How can one small protein cover a patch of exposed nonpolar side chains while also satisfying the charges and backbone groups beside it? That is the problem posed by this site on a CheW-like domain-containing protein from an unclassified Clostridium.

Target sequence: METPYMLIYTGNLYFLIETDRIEAVVSRQKRMSGEVPVFLLDRLCGLTGDGENEYVLLLNAGDAKFGIAVEMAEGLLNVKDTDQLFLPEEVRCRANQYLEAAVPIDREECPAAYCVNVLELYKKAVETEPSYWM

Starting minibinder, 64 residues: PSELEEFILNLKKNPGILVDPEEYLDEELERRVARLRERYPKLAEEWRREVKRIKEEYYRRLRQ

Backbone model:
């Protein structure tokens, strides 16, 4: 079984977000006025990327909506369930609850992308200090 | 090397993703490392080193 994801890049890592959770992708400059909170994904992950976070993904977290700013939204990738390498319980903790699995991708410099649980990401975002907000 | 080991090691670029310093005691860390070592020995040692470094720095700051 295959599931469509959006492949995104920020913080020098690749991430995957299910398209069913994505309501829109907009440029940061053309973003509609502040209807939802927007967070820097690289900062939420404790990363610092080399580029500008020029794109915003508008996400559905059940009853809530929020945005994440990222460096690049590279396009759609169909991911087979059997390609998901779930993180071992031994390394899971509160700090990484939003990361579910790693998926091999065809990128020489960074051969994996990380599947994001959008609901857990939202929980982390709203509990985080305001300095991670856009 | 296992694809999973490489993926997890890429996350060590941000040690804050690897552990909450107060989440569990050192005894639990050693249990997790022991289980992880059986299948991912290189990852287990790298992860143990990073978690210990993070916890030591955290507690050092609390003592100031």
């Amino acid at each position: 079984m295959e599931t469509p994801y959006m492949l995104i890049y920020t913080g020098n890592l690749y991430f995957l977000i299910e398209t069913d959770r994505i309501e829109a992708v907009v440029s940061r400059q053309k973003r509609m006025s502040g209807e939802v909170p927007v967070f820097l994904l690289d900062r939420l992950c404790g990363l610092t990327g080399d580029g500008e976070n020029e794109y915003v993904l508008l996400l559905n977290a059940g009853d809530a909506k929020f945005g994440i700013a990222v460096e690049m939204a590279e396009g759609l990738l169909n991911v087979k369930d059997t390609d998901q390498l779930f993180l071992p319980e031994e390394v899971r903790c509160r700090a990484n609850q939003y990361l579910e699995a790693a998926v091999p991708i065809d990128r020489e410099e960074c051969p994996a992308a990380y599947c994001v649980n959008v609901l857990e990401l939202y929980k982390k975002a709203v509990e985080t200090e305001p300095s991670y907000w856009m | 090397p296992s694809e999973l080991e490489e993926f997890i090691l890429n996350l060590k670029k941000n040690p804050g993703i690897l552990v909450d310093p107060e989440e569990y005691l050192d005894e639990e860390l050693e249990r997790r490392v022991a289980r992880l070592r059986e299948r991912y020995p290189k990852l287990a040692e790298e992860w143990r080193r990073e978690v210990k470094r993070i916890k030591e720095e955290y507690y050092r700051r609390l003592r100031q």

Every structure here is computed, and every binding outcome is inferred from those models rather than measured.

Initially, binder loop residues Leu4, Phe7, Ile8 and Leu11 lie against nonpolar target residues, while Arg32, Arg35 and Leu36 in the binder's first helix meet target Glu90. Each variant is made from, and compared with, the parent sequence, meaning the best design so far.

In which direction does F7E/L36I shift affinity for the target?

Result: Downward; predicted affinity drops sharply. Binder Phe7 lies against target Leu85, Ala102, Val103, Pro104 and Ala112, and binder Leu36 against target Pro88, Glu90 and Val91. A carboxylate probably suits the first patch poorly, but the variant cannot be placed reliably, and either change could be responsible.

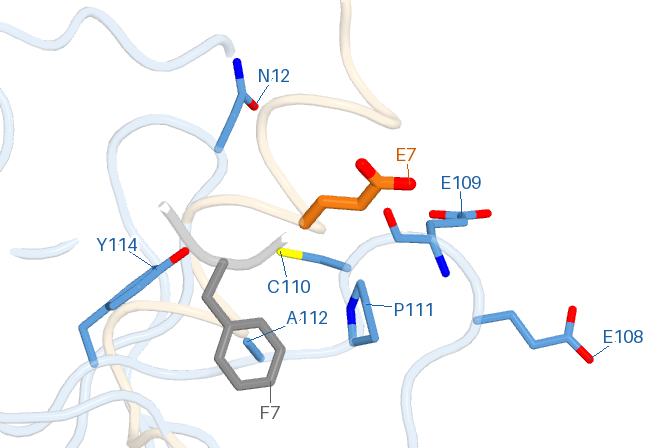
F7E overlaid on the parent pose near target Pro111, Ala112 and Tyr114, with the old side chain gray, the new one orange and target residues blue. Each close-up shows one of several predicted models, with close polar atoms joined by dashes; some don't hold up in repeat predictions, and the text doesn't count them.

Does the N10D/R35E variant gain or lose affinity?

Result: It is predicted to lose affinity. Binder loop residue Asn10 only grazes the target, whereas Arg35 forms a salt bridge with target Glu90. The new contacts are uncertain, but glutamate would replace that attraction with like charges.

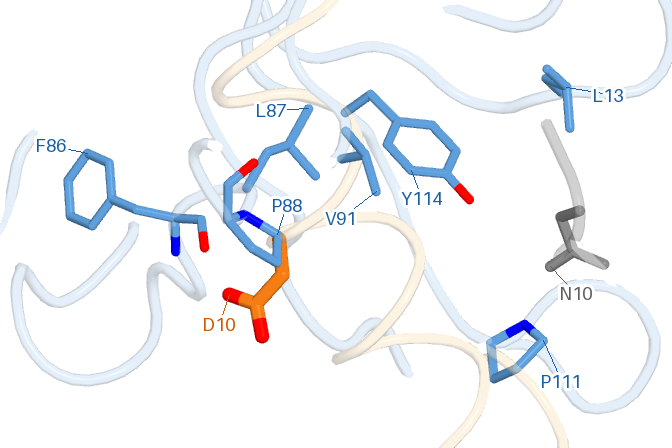
N10D overlaid on the parent pose near target Leu13, Pro111 and Tyr114.

Is R35H/W47Y an upgrade over the parent sequence?

Result: No, it is a predicted downgrade, with no dependable bound model. Histidine, shorter than arginine and mostly neutral, is unlikely to keep the salt bridge to target Glu90. In the binder's second helix, tyrosine offers a smaller ring than Trp47, which rests on target Val91.

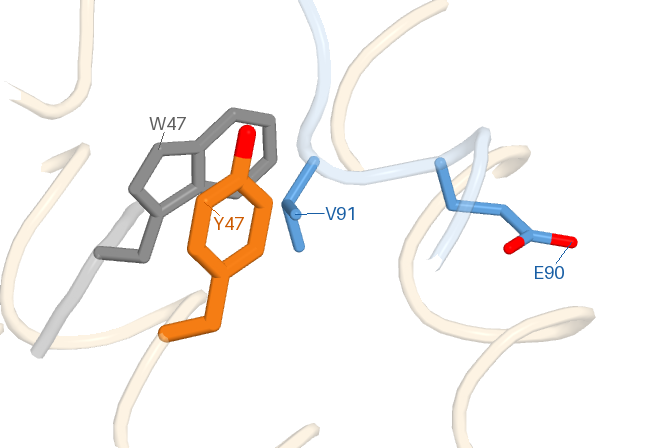
W47Y beside target Glu90 and Val91.

For binding, is R32I/R35Y an improvement or a regression?

Result: A large predicted regression. Binder Arg32 hydrogen-bonds to the backbone of target Glu90 and Arg92, which an isoleucine side chain cannot do, and tyrosine lacks the charge of Arg35. The variant's placement is unresolved, but removing both arginines plausibly unfastens this helix.

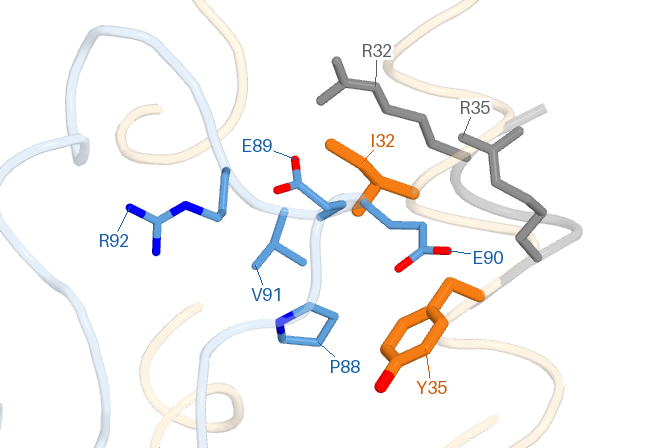
R32I/R35Y overlaid on the parent pose along target Pro88 to Arg92.

Would E23V/L36F be expected to raise or lower binding?

Result: Lower it greatly, by prediction. Binder loop residue Glu23 touches target Cys93 and hydrogen-bonds to the backbone of target Arg94. Valine has no polar side chain, and phenylalanine may crowd the space binder Leu36 fills. No trustworthy pose emerges to check either idea.

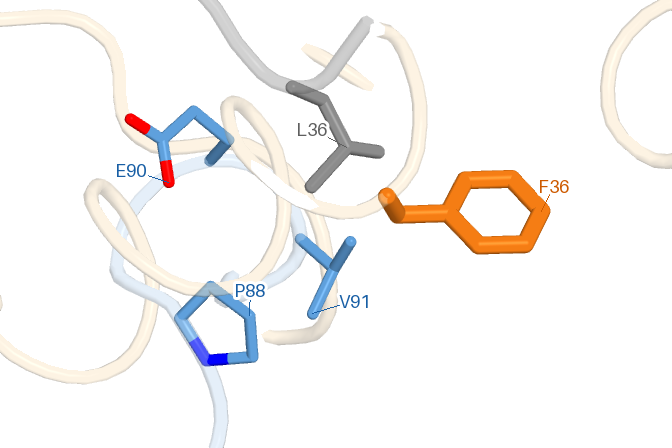
L36F overlaid on the parent pose near target Pro88, Glu90 and Val91.

Which way does N14S/D20L shift affinity?

Result: Steeply downward in the calculation. In the binder loop, Asn14 contacts target Leu47 and Asp20 pairs with target Arg94. Leucine cannot keep that salt bridge and serine has less reach, though where either settles is unclear.

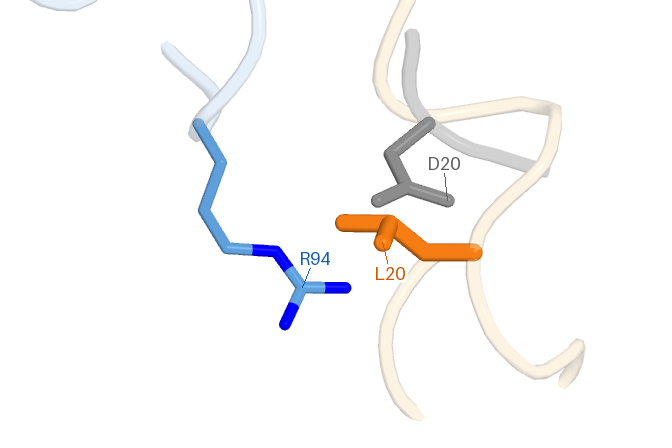
D20L overlaid on the parent pose beside target Arg94.

Does D20E/E23L gain or lose affinity?

Result: It loses much of its predicted affinity and has no reliable pose. Binder position 20 stays acidic but lengthens, while Leu23 cannot hydrogen-bond through its side chain to target Arg94. Together with E23V/L36F, this suggests that binder Glu23 matters, although neither variant isolates it.

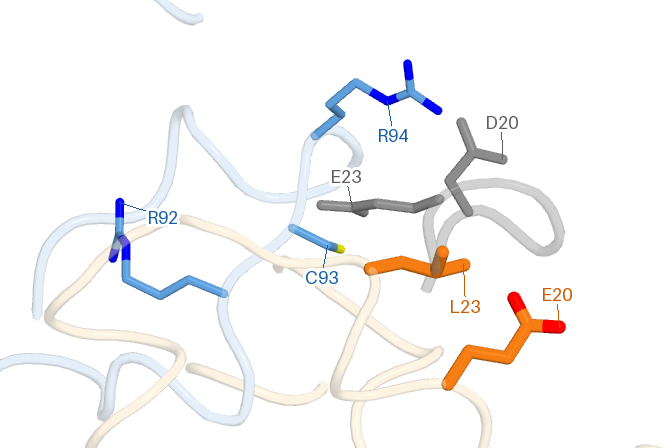
D20E/E23L overlaid on the parent pose near target Arg92, Cys93 and Arg94.

Is L18V/R32I an upgrade for binding?

Result: No, it is a computed downgrade. Binder loop residue Leu18 only brushes target Val91, Cys93 and Asn96, so losing the hydrogen bonds of binder Arg32 seems the likelier cause. The new contacts cannot be assigned with confidence.

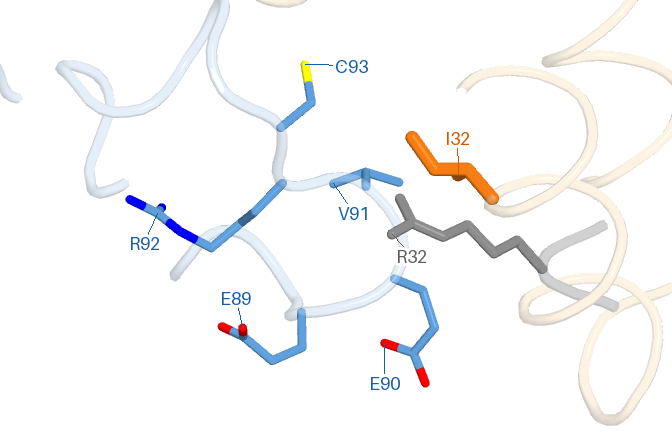
R32I beside target Glu89 to Cys93.

Is K12A/Y24F an improvement or a regression?

Result: A large predicted improvement, and both loop changes enter the parent sequence. Binder position 12 has no consistent target contact before or after. Tyr24 has none either, but Phe24 settles against target Cys93. Dropping the hydroxyl may let the ring sit more easily against that sulfur-containing side chain, although an indirect contribution from K12A remains possible.

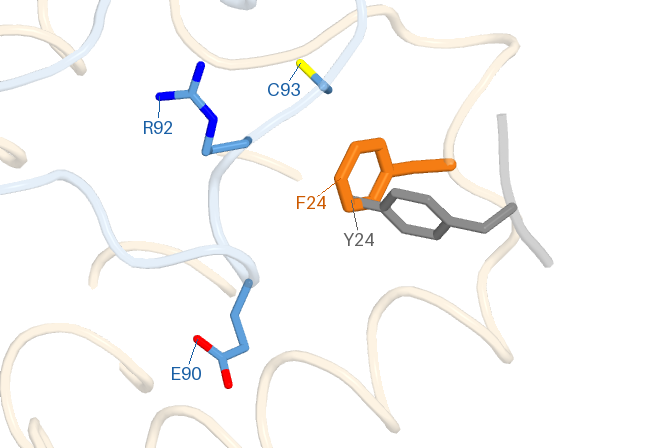
Y24F beside target Glu90, Arg92 and Cys93.

Would E3N/W47L raise or lower binding relative to this parent sequence?

Result: It is expected to lower it substantially. Binder position 3 remains peripheral. Leu47 loses tryptophan's contact with target Val91 and merely skims target Glu90, suggesting that it is too small. Binder Leu4 and Leu36 also leave target Pro88, and a new salt bridge from binder Glu22 to target Arg94 does not compensate.

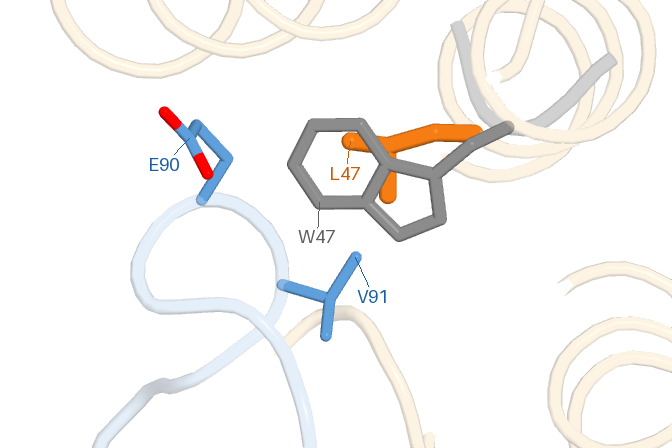
W47L beside target Glu90 and Val91.

In which direction does F7W/N10R/F24S move affinity?

Result: Downward; modelled affinity falls steeply. The bulkier binder Trp7 keeps target Pro111 and Ala112 but loses Leu85, Ala102 and Pro104. Binder Arg10 touches target Cys110, replacing the hydrogen bond that Asn10 now makes to target Tyr114. Binder Ser24 gives up target Cys93, so all three changes may contribute.

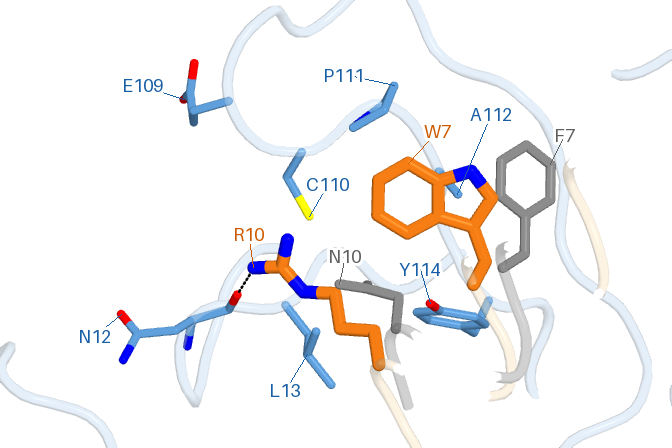
F7W/N10R near target Cys110, Pro111, Ala112 and Tyr114.

Does L4Y/E6L/V19F gain or lose affinity?

Result: It suffers a large predicted loss. In the binder loop, Tyr4 keeps target Pro88 but loses Leu85, Leu6 gains a firmer contact with target Pro111, and position 19 stays marginal. Binder Phe7 leaves target Pro111, and binder Ile17 loses its backbone hydrogen bond to target Asn96. The added bulk may disturb how the loop sits.

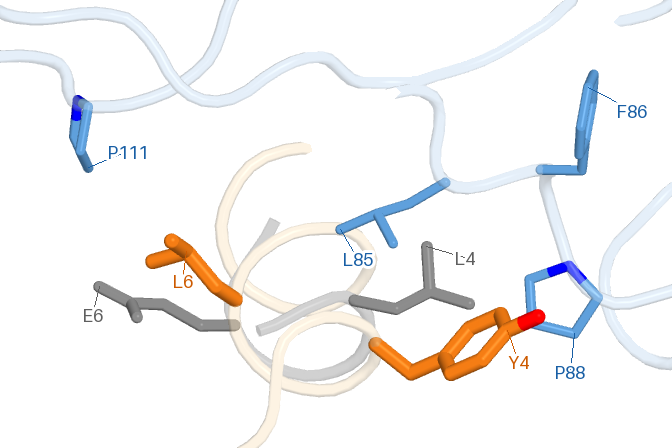
L4Y/E6L near target Leu85, Pro88 and Pro111.

Is G16D/L25T/L43Y an upgrade over the parent sequence?

Result: Yes, it is a predicted upgrade, and all three changes are carried forward. Binder Gly16 only grazes the target, and none of the new loop residues makes a lasting contact, so local contacts do not explain the gain. The binder shifts: its Glu5 and Ile8 replace Leu4 and Phe7 on target Leu85, and its Leu9 reaches target Pro104. The changes may act through loop shape.

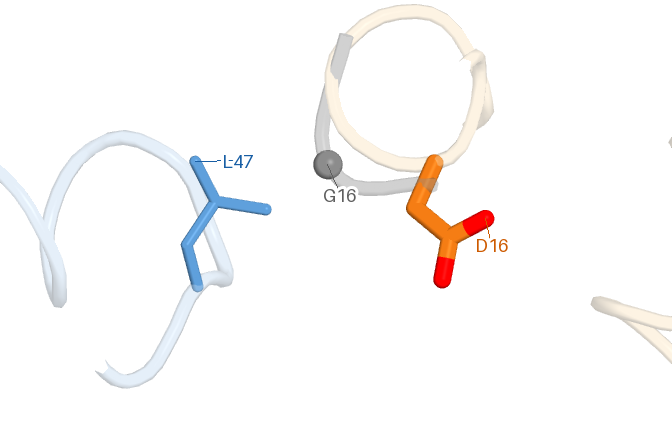
G16D near target Leu47, with the earlier binder overlaid on the new pose.

Is L4K/A12M/I17P an improvement or a regression?

Result: A severe regression in modelled binding. Binder Ile17 now nestles among target Leu13, Phe15, Cys45, Leu47, Leu99 and Tyr114. Proline loses Phe15, Cys45 and Leu99 from that pocket, probably underfilling it. Binder Met12 meets target Val91 in place of Tyr114, and binder Lys4 trades target Pro88 for Leu85 and the Thr82 backbone.

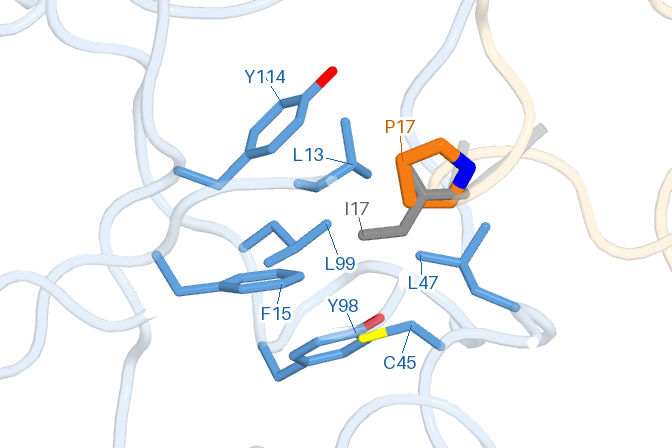
I17P among target Leu13, Phe15, Cys45, Leu47, Leu99 and Tyr114.

Would E5F/F24I be expected to raise or lower binding?

Result: Lower it markedly, in the model. Binder Ile24 still touches target Cys93, so that contact alone is insufficient. Binder position 5 moves from target Leu85 to Pro88 and the pose shifts, taking binder Ile8 off target Leu85 and binder Leu9 off target Pro104 and Pro111. This rearrangement may account for the loss.

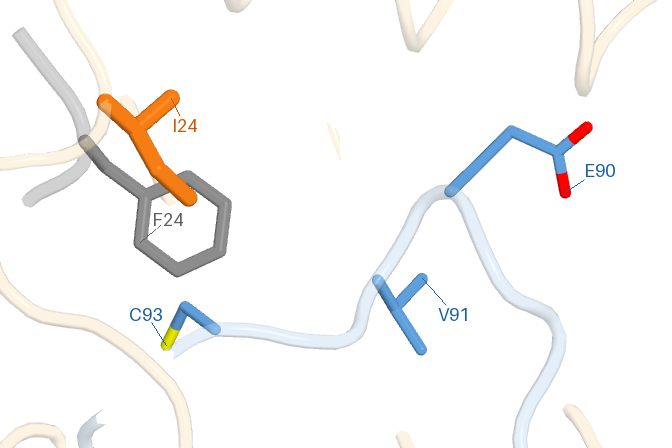
F24I beside target Glu90, Val91 and Cys93.

Which way does F24N/R32L shift affinity?

Result: Downward; computed affinity drops heavily. Binder Asn24 only brushes target Cys93. Binder Leu32 touches target Val91 and Cys93 but forfeits arginine's hydrogen bonds to the target backbone. The pose shifts and binder Leu4, Glu5 and Ile8 lose contacts, so the new nonpolar packing appears a poor exchange.

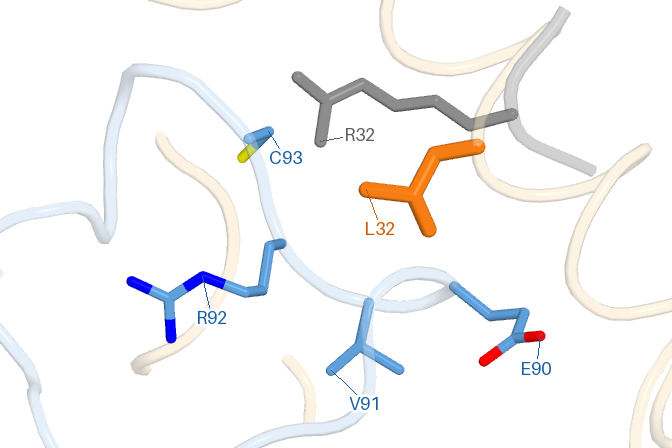
R32L near target Glu90 to Cys93, with the earlier binder overlaid on the new pose.

The best design carries K12A/G16D/Y24F/L25T/L43Y. It has a confidently modelled interface and is predicted to bind far better than the starting design.

Final sequence: PSELEEFILNLAKNPDILVDPEEFTDEELERRVARLRERYPKYAEEWRREVKRIKEEYYRRLRQ

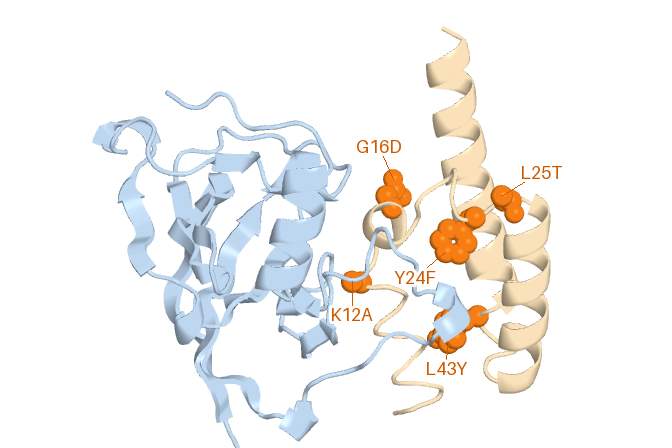
The final complex, with the target pale blue, the binder pale orange and side chains that differ from the start as orange spheres.

The predictions favor a binder loop that presents nonpolar side chains: Leu4 on target Pro88, Ile8 on target Leu85 and Leu87, Leu9 on target Pro104 and Pro111, Ile17 in the pocket around target Phe15, and Leu18 on target Leu87, Val91 and Tyr114. Aromatic binder residues complete the cover, with Phe7 and Trp47 on target Val91 and Phe24 on target Cys93.

They also favor matched polar groups: acidic binder Glu23 at target Arg94, binder Arg32 donating hydrogen bonds to the target backbone, and binder Arg35 and Arg39 pairing with target Glu90. Because every variant combines changes, these individual roles remain inferences. On that evidence, avoid replacing binder Glu23, Arg32 or Arg35, shrinking Ile17 or Trp47, putting a small polar residue at position 24, or assuming that larger rings in the loop will pack better.